# An antibody Fv against a cupredoxin-like protein

A lone phenylalanine stood out at this site on a cupredoxin-like protein from Gammaproteobacteria. It lay in a loop rich in glutamate, with more glutamates, a proline and an isoleucine nearby. All structures and outcomes here were computed, so they are predictions of binding and not measurements.

Target sequence: MSTRMIRIFAFAAACVAVAAQADELPAYKLTVTDAGFEPSTLEVTAGQRFRLDVTNASKAPIEFESKPLKKEKIIAAGASTTLEFQALKPGGYKFVNEFRETEKAGQGEIVAH

Starting Fv: VH: QVQLQQSGPGLVKPSGTLSLTCAVSGASLADEYYWSWVRQSPGRGLEWIGGILSSGSPYYSPSLKSRVTMSVDQPKNQFSLHLTSVTAADTAVYYCARLRSREGYWGQGTLVTVSS VL: DIQLTQSPSSLSVSVGDRVTITCRASQAINKNLAWYQQKPGKAPKLLLYAASNLQSGVPSRFSGSGSGTDFTLTISSLQPEDFATYYCQHGDVYVFFGGGTKVEIK

Folding the sequences together gives this model.
Amino acid sequence: MSTRMIRIFAFAAACVAVAAQADELPAYKLTVTDAGFEPSTLEVTAGQRFRLDVTNASKAPIEFESKPLKKEKIIAAGASTTLEFQALKPGGYKFVNEFRETEKAGQGEIVAH
Amino acid sequence: QVQLQQSGPGLVKPSGTLSLTCAVSGASLADEYYWSWVRQSPGRGLEWIGGILSSGSPYYSPSLKSRVTMSVDQPKNQFSLHLTSVTAADTAVYYCARLRSREGYWGQGTLVTVSS
Amino acid sequence: DIQLTQSPSSLSVSVGDRVTITCRASQAINKNLAWYQQKPGKAPKLLLYAASNLQSGVPSRFSGSGSGTDFTLTISSLQPEDFATYYCQHGDVYVFFGGGTKVEIK
């Protein structure tokens, strides 16, 4: 994605909208393995909307669930999904793999600063 | 307000294949959910047969694994059960259900009788 | 493989009685246990999830307790509409049911 046609010619015609060519929401990665969430503590910027790219690299289905963030998503083994979140106040926001919520490996936290 | 509507024949000959379909309304199978089949024979308890993700990945009860197949038809918003080589022991009321987390959505039940 | 053993298998009780039903898991399952009520000719109905949480619309006379292997469903004062069979259920990917407890009005 590069703004090339916008210059002087685009001021009247094919202007590349700055918003359309701007950076997307900040993206964070979360990987699930048989050992658990990687990372188990995910640090995000408070006050800013973000997305979370969750990859299930384990051999079983998982269910990402966070009650404080009101997110719940089943992810098949080997699949990935993207979750979008509203801006968070500073603090800790727990999440689990509901298929393993009784295990340490099934637990994690988003910390907003 | 998820609703599950079952269809399929209620009579199957011994050695035949039991086939049931569950139509889903109030939720889309384009989204991942975990769908189950459960049966209940007269005078016996509930027995989970298996489950399948909306994406088509199945998980079967070990006791039935060799005879059971499940599938998802996302365009029709349906999922299905096939149980092969049936005997009188497979006579039961069959339910489709969505049981994950706080979910308790069940189909209406289908009595399937295996009789010669 | 997890087995759920319910007791008693049946009981005869009077309206107003306190009813206690137990479910024992063959290995620890934390609080991952649900209770279902089934009336004749109908599909099972979820009463409680995560051992102790009431499903929406379930009367407060129903309560649940337990963690690990031992779980209890209690009906504090039995009503005529509580005549049913009750099942405990555990499951994540694989699902297990208890054998059921038939509650009959004496």

Antibody residues are labelled heavy or light and numbered sequentially along each chain, not by an antibody convention. Each round was compared with the incumbent, the best design up to that point.

1. Isoleucine was put in place of heavy Ser101, a CDR-H3 residue that hydrogen-bonded to target Glu98. Predicted affinity was lower, and the starting design remained the incumbent. Isoleucine rested against Glu98 but had no hydroxyl to offer it. The pose also shifted, with heavy Arg100 leaving target Phe99 and pairing with target Glu72. The lost hydrogen bond may have mattered in this setting.

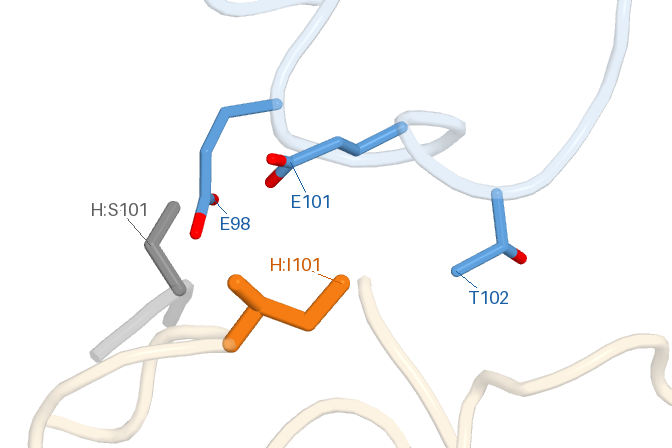
Isoleucine in place of heavy Ser101 near target Glu98, Glu101 and Thr102, with the old binder overlaid on the new pose (old side chain gray, new orange, target residues blue). Throughout, dashed lines are the polar contacts of just the one model drawn; a bond that most other predictions lack is treated as absent in the text.

2. Serine replaced heavy Tyr34, which grazed target Ile74 from CDR-H1, and asparagine replaced heavy Ser101, the partner of target Glu98. The pair was predicted to bind far worse and was dropped. No reliable pose emerged, so the loss of the ring could not be separated from the change in CDR-H3.

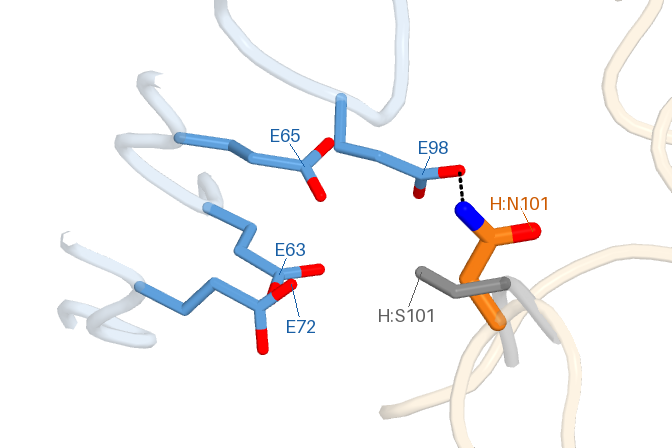
Asparagine in place of heavy Ser101, with target Glu63, Glu65, Glu72 and Glu98.

3. Leucine took the place of heavy Tyr33, at the fringe of target Ile74, and isoleucine that of heavy Tyr59, which lay against target Pro61 from CDR-H2. Predicted affinity fell steeply, and neither was kept. The complex could not be modelled with confidence. Aromatic faces stack well on proline, which made the loss of Tyr59 a plausible but unproven cause.

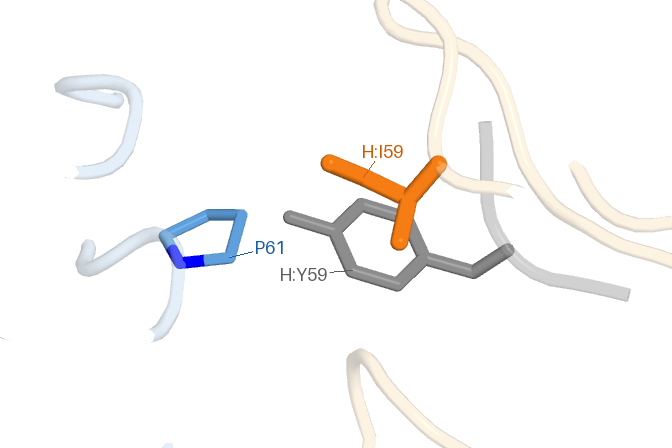
Isoleucine in place of heavy Tyr59, with target Pro61.

4. This round placed valine at heavy Tyr59 and, in CDR-L3, valine at light Asp92 and phenylalanine at light Val93. The original residues together covered target Pro61 and Phe99. The variant was predicted to bind far worse and was set aside. It had no dependable pose, though altering so much around one hydrophobic patch may have spoiled the fit.

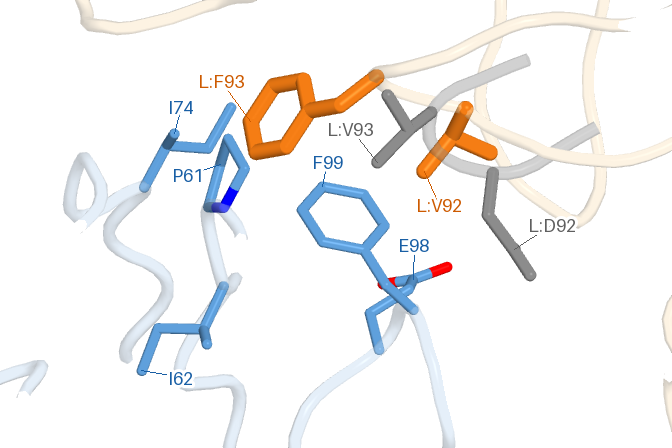
Valine in place of light Asp92 and phenylalanine in place of light Val93, with target Pro61, Ile62, Ile74, Glu98 and Phe99.

5. Lysine stood in for heavy Arg100, which formed salt bridges from CDR-H3 to target Glu63 and Glu98 and leaned on target Phe99. Predicted affinity was essentially unchanged, and the incumbent stayed. Lysine preserved these contacts in a shifted pose, where heavy Arg102 reached Glu98 and light Val93 lost Phe99. The positive charge appeared to matter more than the group carrying it.

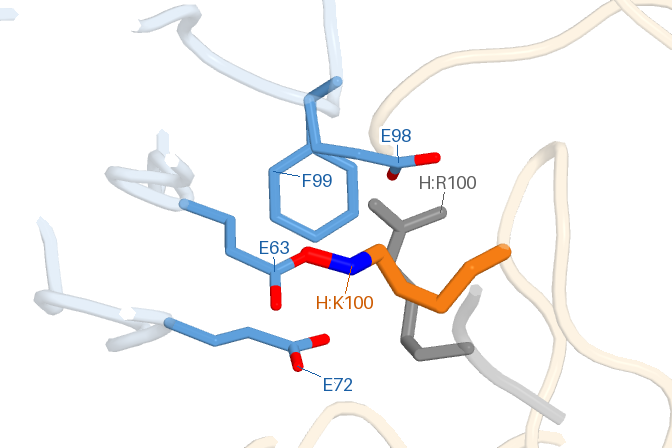
Lysine in place of heavy Arg100, with target Glu63, Glu72, Glu98 and Phe99.

6. Isoleucine replaced heavy Glu32, which sat against target Ile74, and tyrosine replaced light Val93, which touched target Pro61 and Phe99. Predicted affinity was much lower, and both were discarded. No convincing pose was found. A ring may have been too large for valine's niche, although the heavy substitution could also have been responsible.

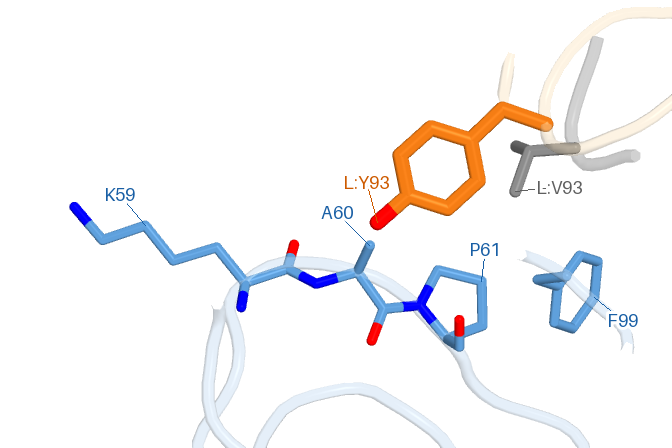
Tyrosine in place of light Val93, overlaid on the earlier pose, with target Lys59, Ala60, Pro61 and Phe99.

7. Glycine was tried in place of light Asp92, which lay against target Phe99. This design was predicted to bind better and became the incumbent. Glycine hardly reached Phe99, but heavy Tyr34 now met that ring and heavy Leu53 met target Pro61. Removing a carboxylate near an acidic loop may have eased repulsion, and the freed space may have let the heavy chain settle closer.

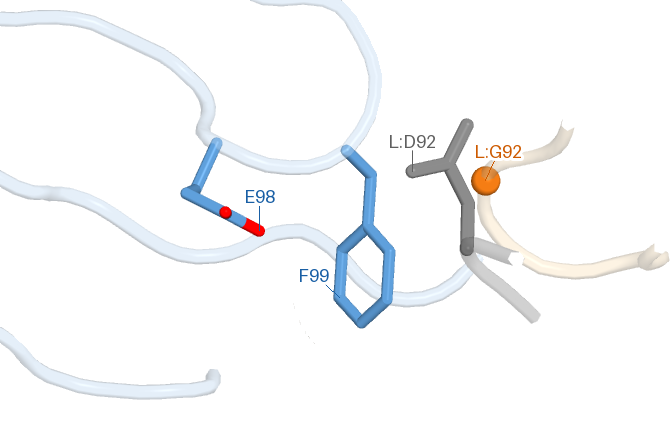
Glycine in place of light Asp92, with target Glu98 and Phe99.

8. Arginine replaced heavy Ser55 in CDR-H2 and glutamate replaced light Gly92. The old residues only brushed target Ala76 and Phe99, respectively. The model predicted far worse binding, and the incumbent stood. The pose was uncertain. Restoring bulk and negative charge at light 92 could have undone the previous gain, but arginine's share was unknown.

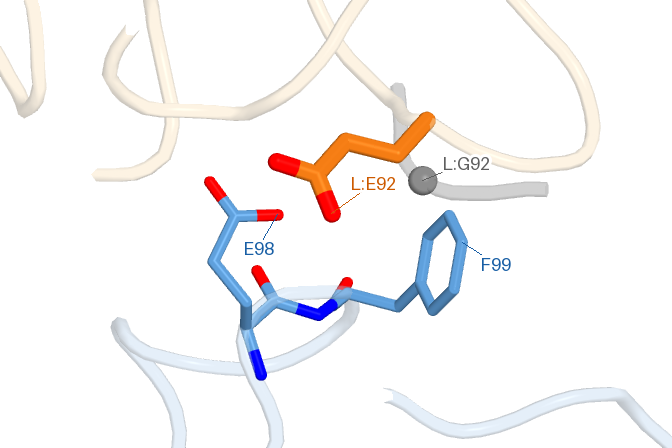
Glutamate in place of light Gly92, overlaid on the earlier pose, with target Glu98 and Phe99.

9. Lysine in place of heavy Arg100 was combined with serine in place of light Asn32 and tyrosine in place of light Gly91. Arg100 had paired with target Glu63, Asn32 had touched target Thr102 from CDR-L1 with a backbone hydrogen bond, and Gly91 had no steady contact. Predicted affinity was higher, and all three were carried forward. Lysine bridged target Glu63, Glu72 and Glu98. Serine kept the backbone bond and added another hydrogen bond to Thr102, while tyrosine lay against target Glu101 and hydrogen-bonded to it. Each suited this polar, acidic surface, but none could be credited alone.

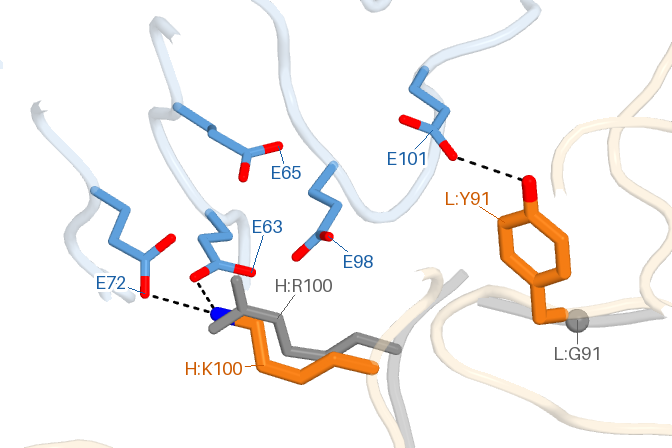
Lysine in place of heavy Arg100 and tyrosine in place of light Gly91, with target Glu63, Glu65, Glu72, Glu98 and Glu101.

10. Isoleucine again replaced heavy Ser101, which now hydrogen-bonded to target Glu98 and Glu101. Predicted affinity held about level, and serine stayed. Isoleucine traded those bonds for nonpolar contact with the same glutamates. The contrast with round 1 suggested that the hydroxyl mattered less once other residues secured this loop.

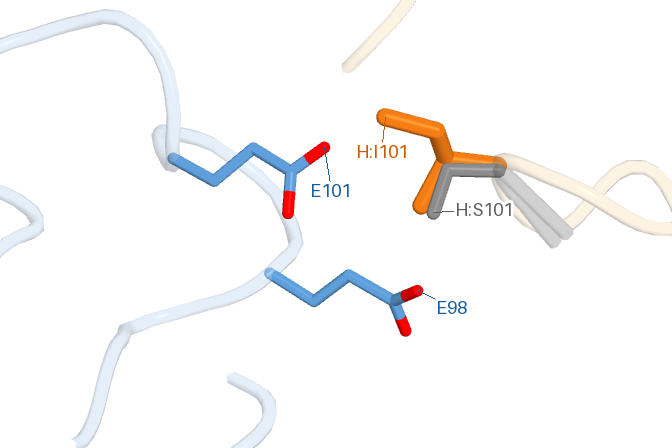
Isoleucine in place of heavy Ser101, with target Glu98 and Glu101.

11. Tryptophan was put in place of heavy Tyr59, the ring against target Pro61. The variant was predicted to bind far worse and was not retained. Tryptophan covered target Ala60 as well as Pro61, but heavy Leu53 lost Pro61, heavy Glu32 lost target Ile74, and heavy Arg102 lost its salt bridge to target Glu98. Heavy Tyr34 and Leu53 found new contacts, yet the larger ring seemed to have displaced its neighbours at a net cost.

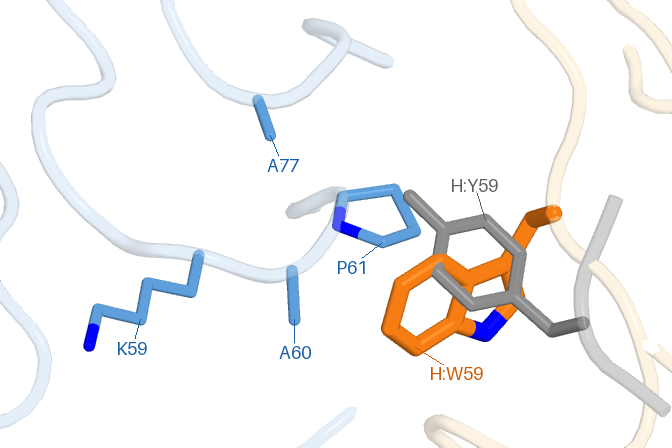
Tryptophan in place of heavy Tyr59, with target Lys59, Ala60, Pro61 and Ala77.

12. Histidine replaced light Tyr91, the partner of target Glu101, and phenylalanine replaced light Val93, which spanned target Pro61 and Phe99. Predicted affinity dropped sharply, leaving the incumbent in place. The shorter histidine made no hydrogen bond to Glu101, and phenylalanine kept Pro61 but lost Phe99. Either loss could have contributed.

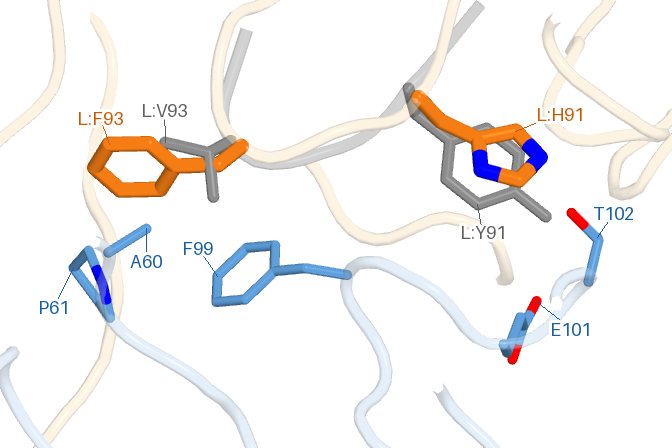
Histidine in place of light Tyr91 and phenylalanine in place of light Val93, with target Ala60, Pro61, Phe99, Glu101 and Thr102.

13. Glutamine took the place of heavy Tyr33, which only skimmed target Ile74. Predicted affinity rose, and this design became the incumbent. Glutamine touched Ile74 just as lightly, so the contacts did not explain the gain.

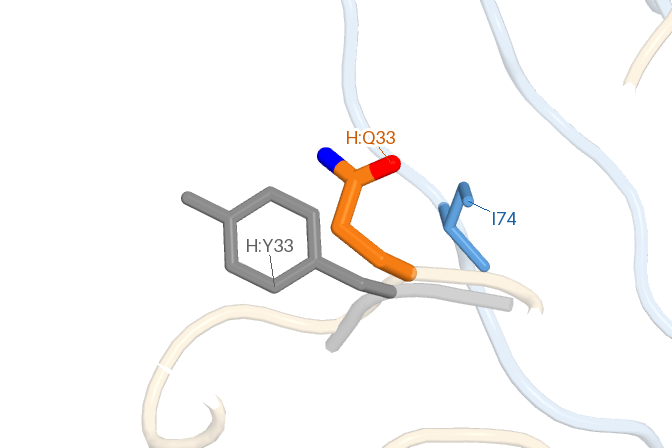
Glutamine in place of heavy Tyr33, with target Ile74.

14. Phenylalanine replaced light Tyr49, a framework residue in faint contact with target Lys67 and Glu101. Predicted binding was much the same, and tyrosine was retained. Phenylalanine still grazed Glu101, suggesting that the hydroxyl did little at this edge.

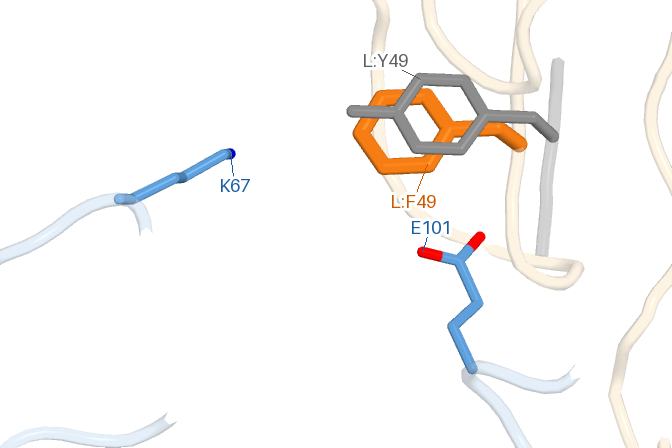
Phenylalanine in place of light Tyr49, with target Lys67 and Glu101.

15. Phenylalanine was substituted for heavy Arg102, which formed salt bridges to target Glu65, Glu98 and Glu101 while lying against the like-charged target Lys67. The design was predicted to bind worse, so arginine stayed. The ring scarcely reached Glu98, and heavy Ser101 lost its hydrogen bond to Glu101. The salt bridges had apparently outweighed any repulsion from Lys67.

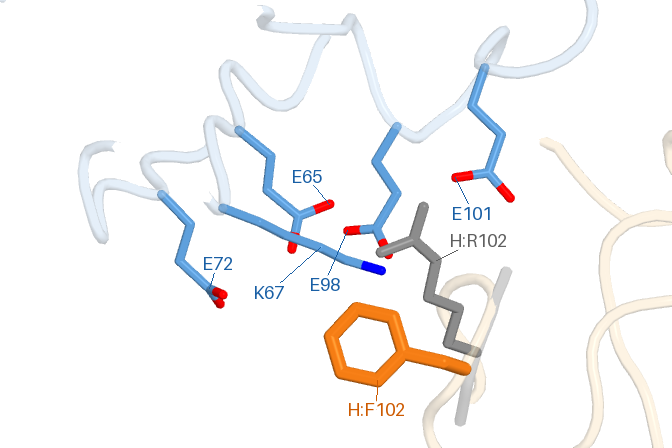
Phenylalanine in place of heavy Arg102, with target Glu65, Lys67, Glu72, Glu98 and Glu101.

16. Glutamate replaced heavy Asp31, which had no steady target contact, and isoleucine replaced heavy Ser101, still hydrogen-bonded to target Glu98 and Glu101. Predicted affinity was higher, and both were adopted. Heavy Glu31 made no steady contact either, and isoleucine only brushed Glu98. The contacts offered no explanation, and neither substitution was tested alone on this incumbent.

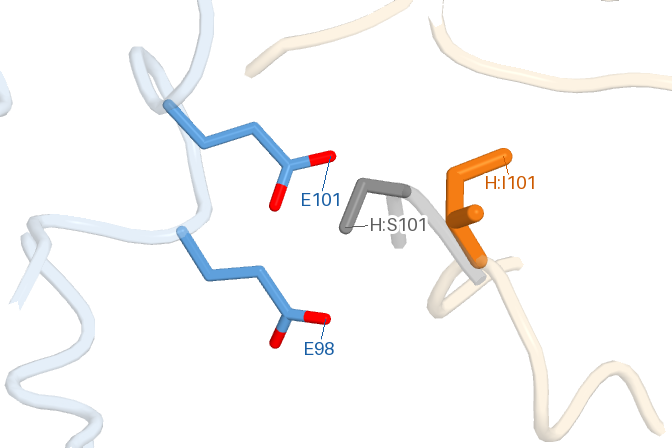
Isoleucine in place of heavy Ser101, with target Glu98 and Glu101.

The design from round 16 was the best overall, with a confidently modelled interface and far higher predicted affinity than the start. It carried heavy Glu31, Gln33, Lys100 and Ile101, and light Ser32, Tyr91 and Gly92.

Final Fv: VH: QVQLQQSGPGLVKPSGTLSLTCAVSGASLAEEQYWSWVRQSPGRGLEWIGGILSSGSPYYSPSLKSRVTMSVDQPKNQFSLHLTSVTAADTAVYYCARLKIREGYWGQGTLVTVSS VL: DIQLTQSPSSLSVSVGDRVTITCRASQAINKSLAWYQQKPGKAPKLLLYAASNLQSGVPSRFSGSGSGTDFTLTISSLQPEDFATYYCQHYGVYVFFGGGTKVEIK

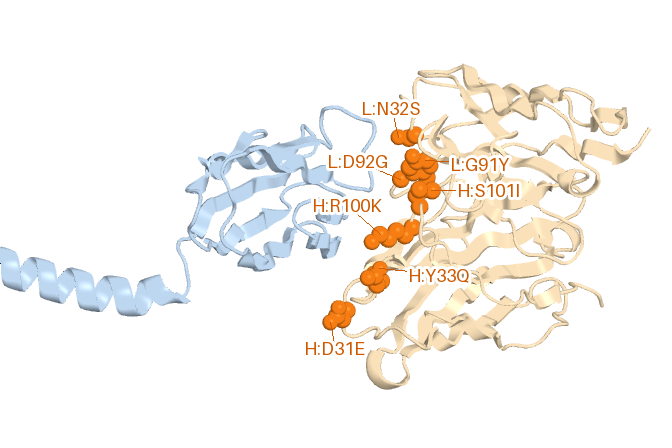
The final complex, with the target pale blue, the binder pale orange and side chains that differ from the start as orange spheres.

The predictions favored positive charge facing the target's glutamates. In the final model, heavy Lys100 paired with target Glu63 and Glu72, and heavy Arg102 with target Glu98 and Glu101. Light Ser32 supplied hydrogen bonds to target Thr102. Light Tyr91 arrived in the same improving round, although its bond to Glu101 was not a feature of the final model.

On the hydrophobic patch, the predictions favored a close fit over added bulk: heavy Tyr59 and Leu53 on target Pro61, heavy Tyr34 on target Phe99, light Val93 across both, and glycine at light 92. Heavy Glu32 covered target Ile74, while the preference at heavy 101 depended on context. The predictions argued against tryptophan at heavy 59 and against exchanging heavy Arg102 for an uncharged ring. Aliphatic residues at heavy 59 and aromatic ones at light 93 also fared poorly, though they were tried only alongside other substitutions.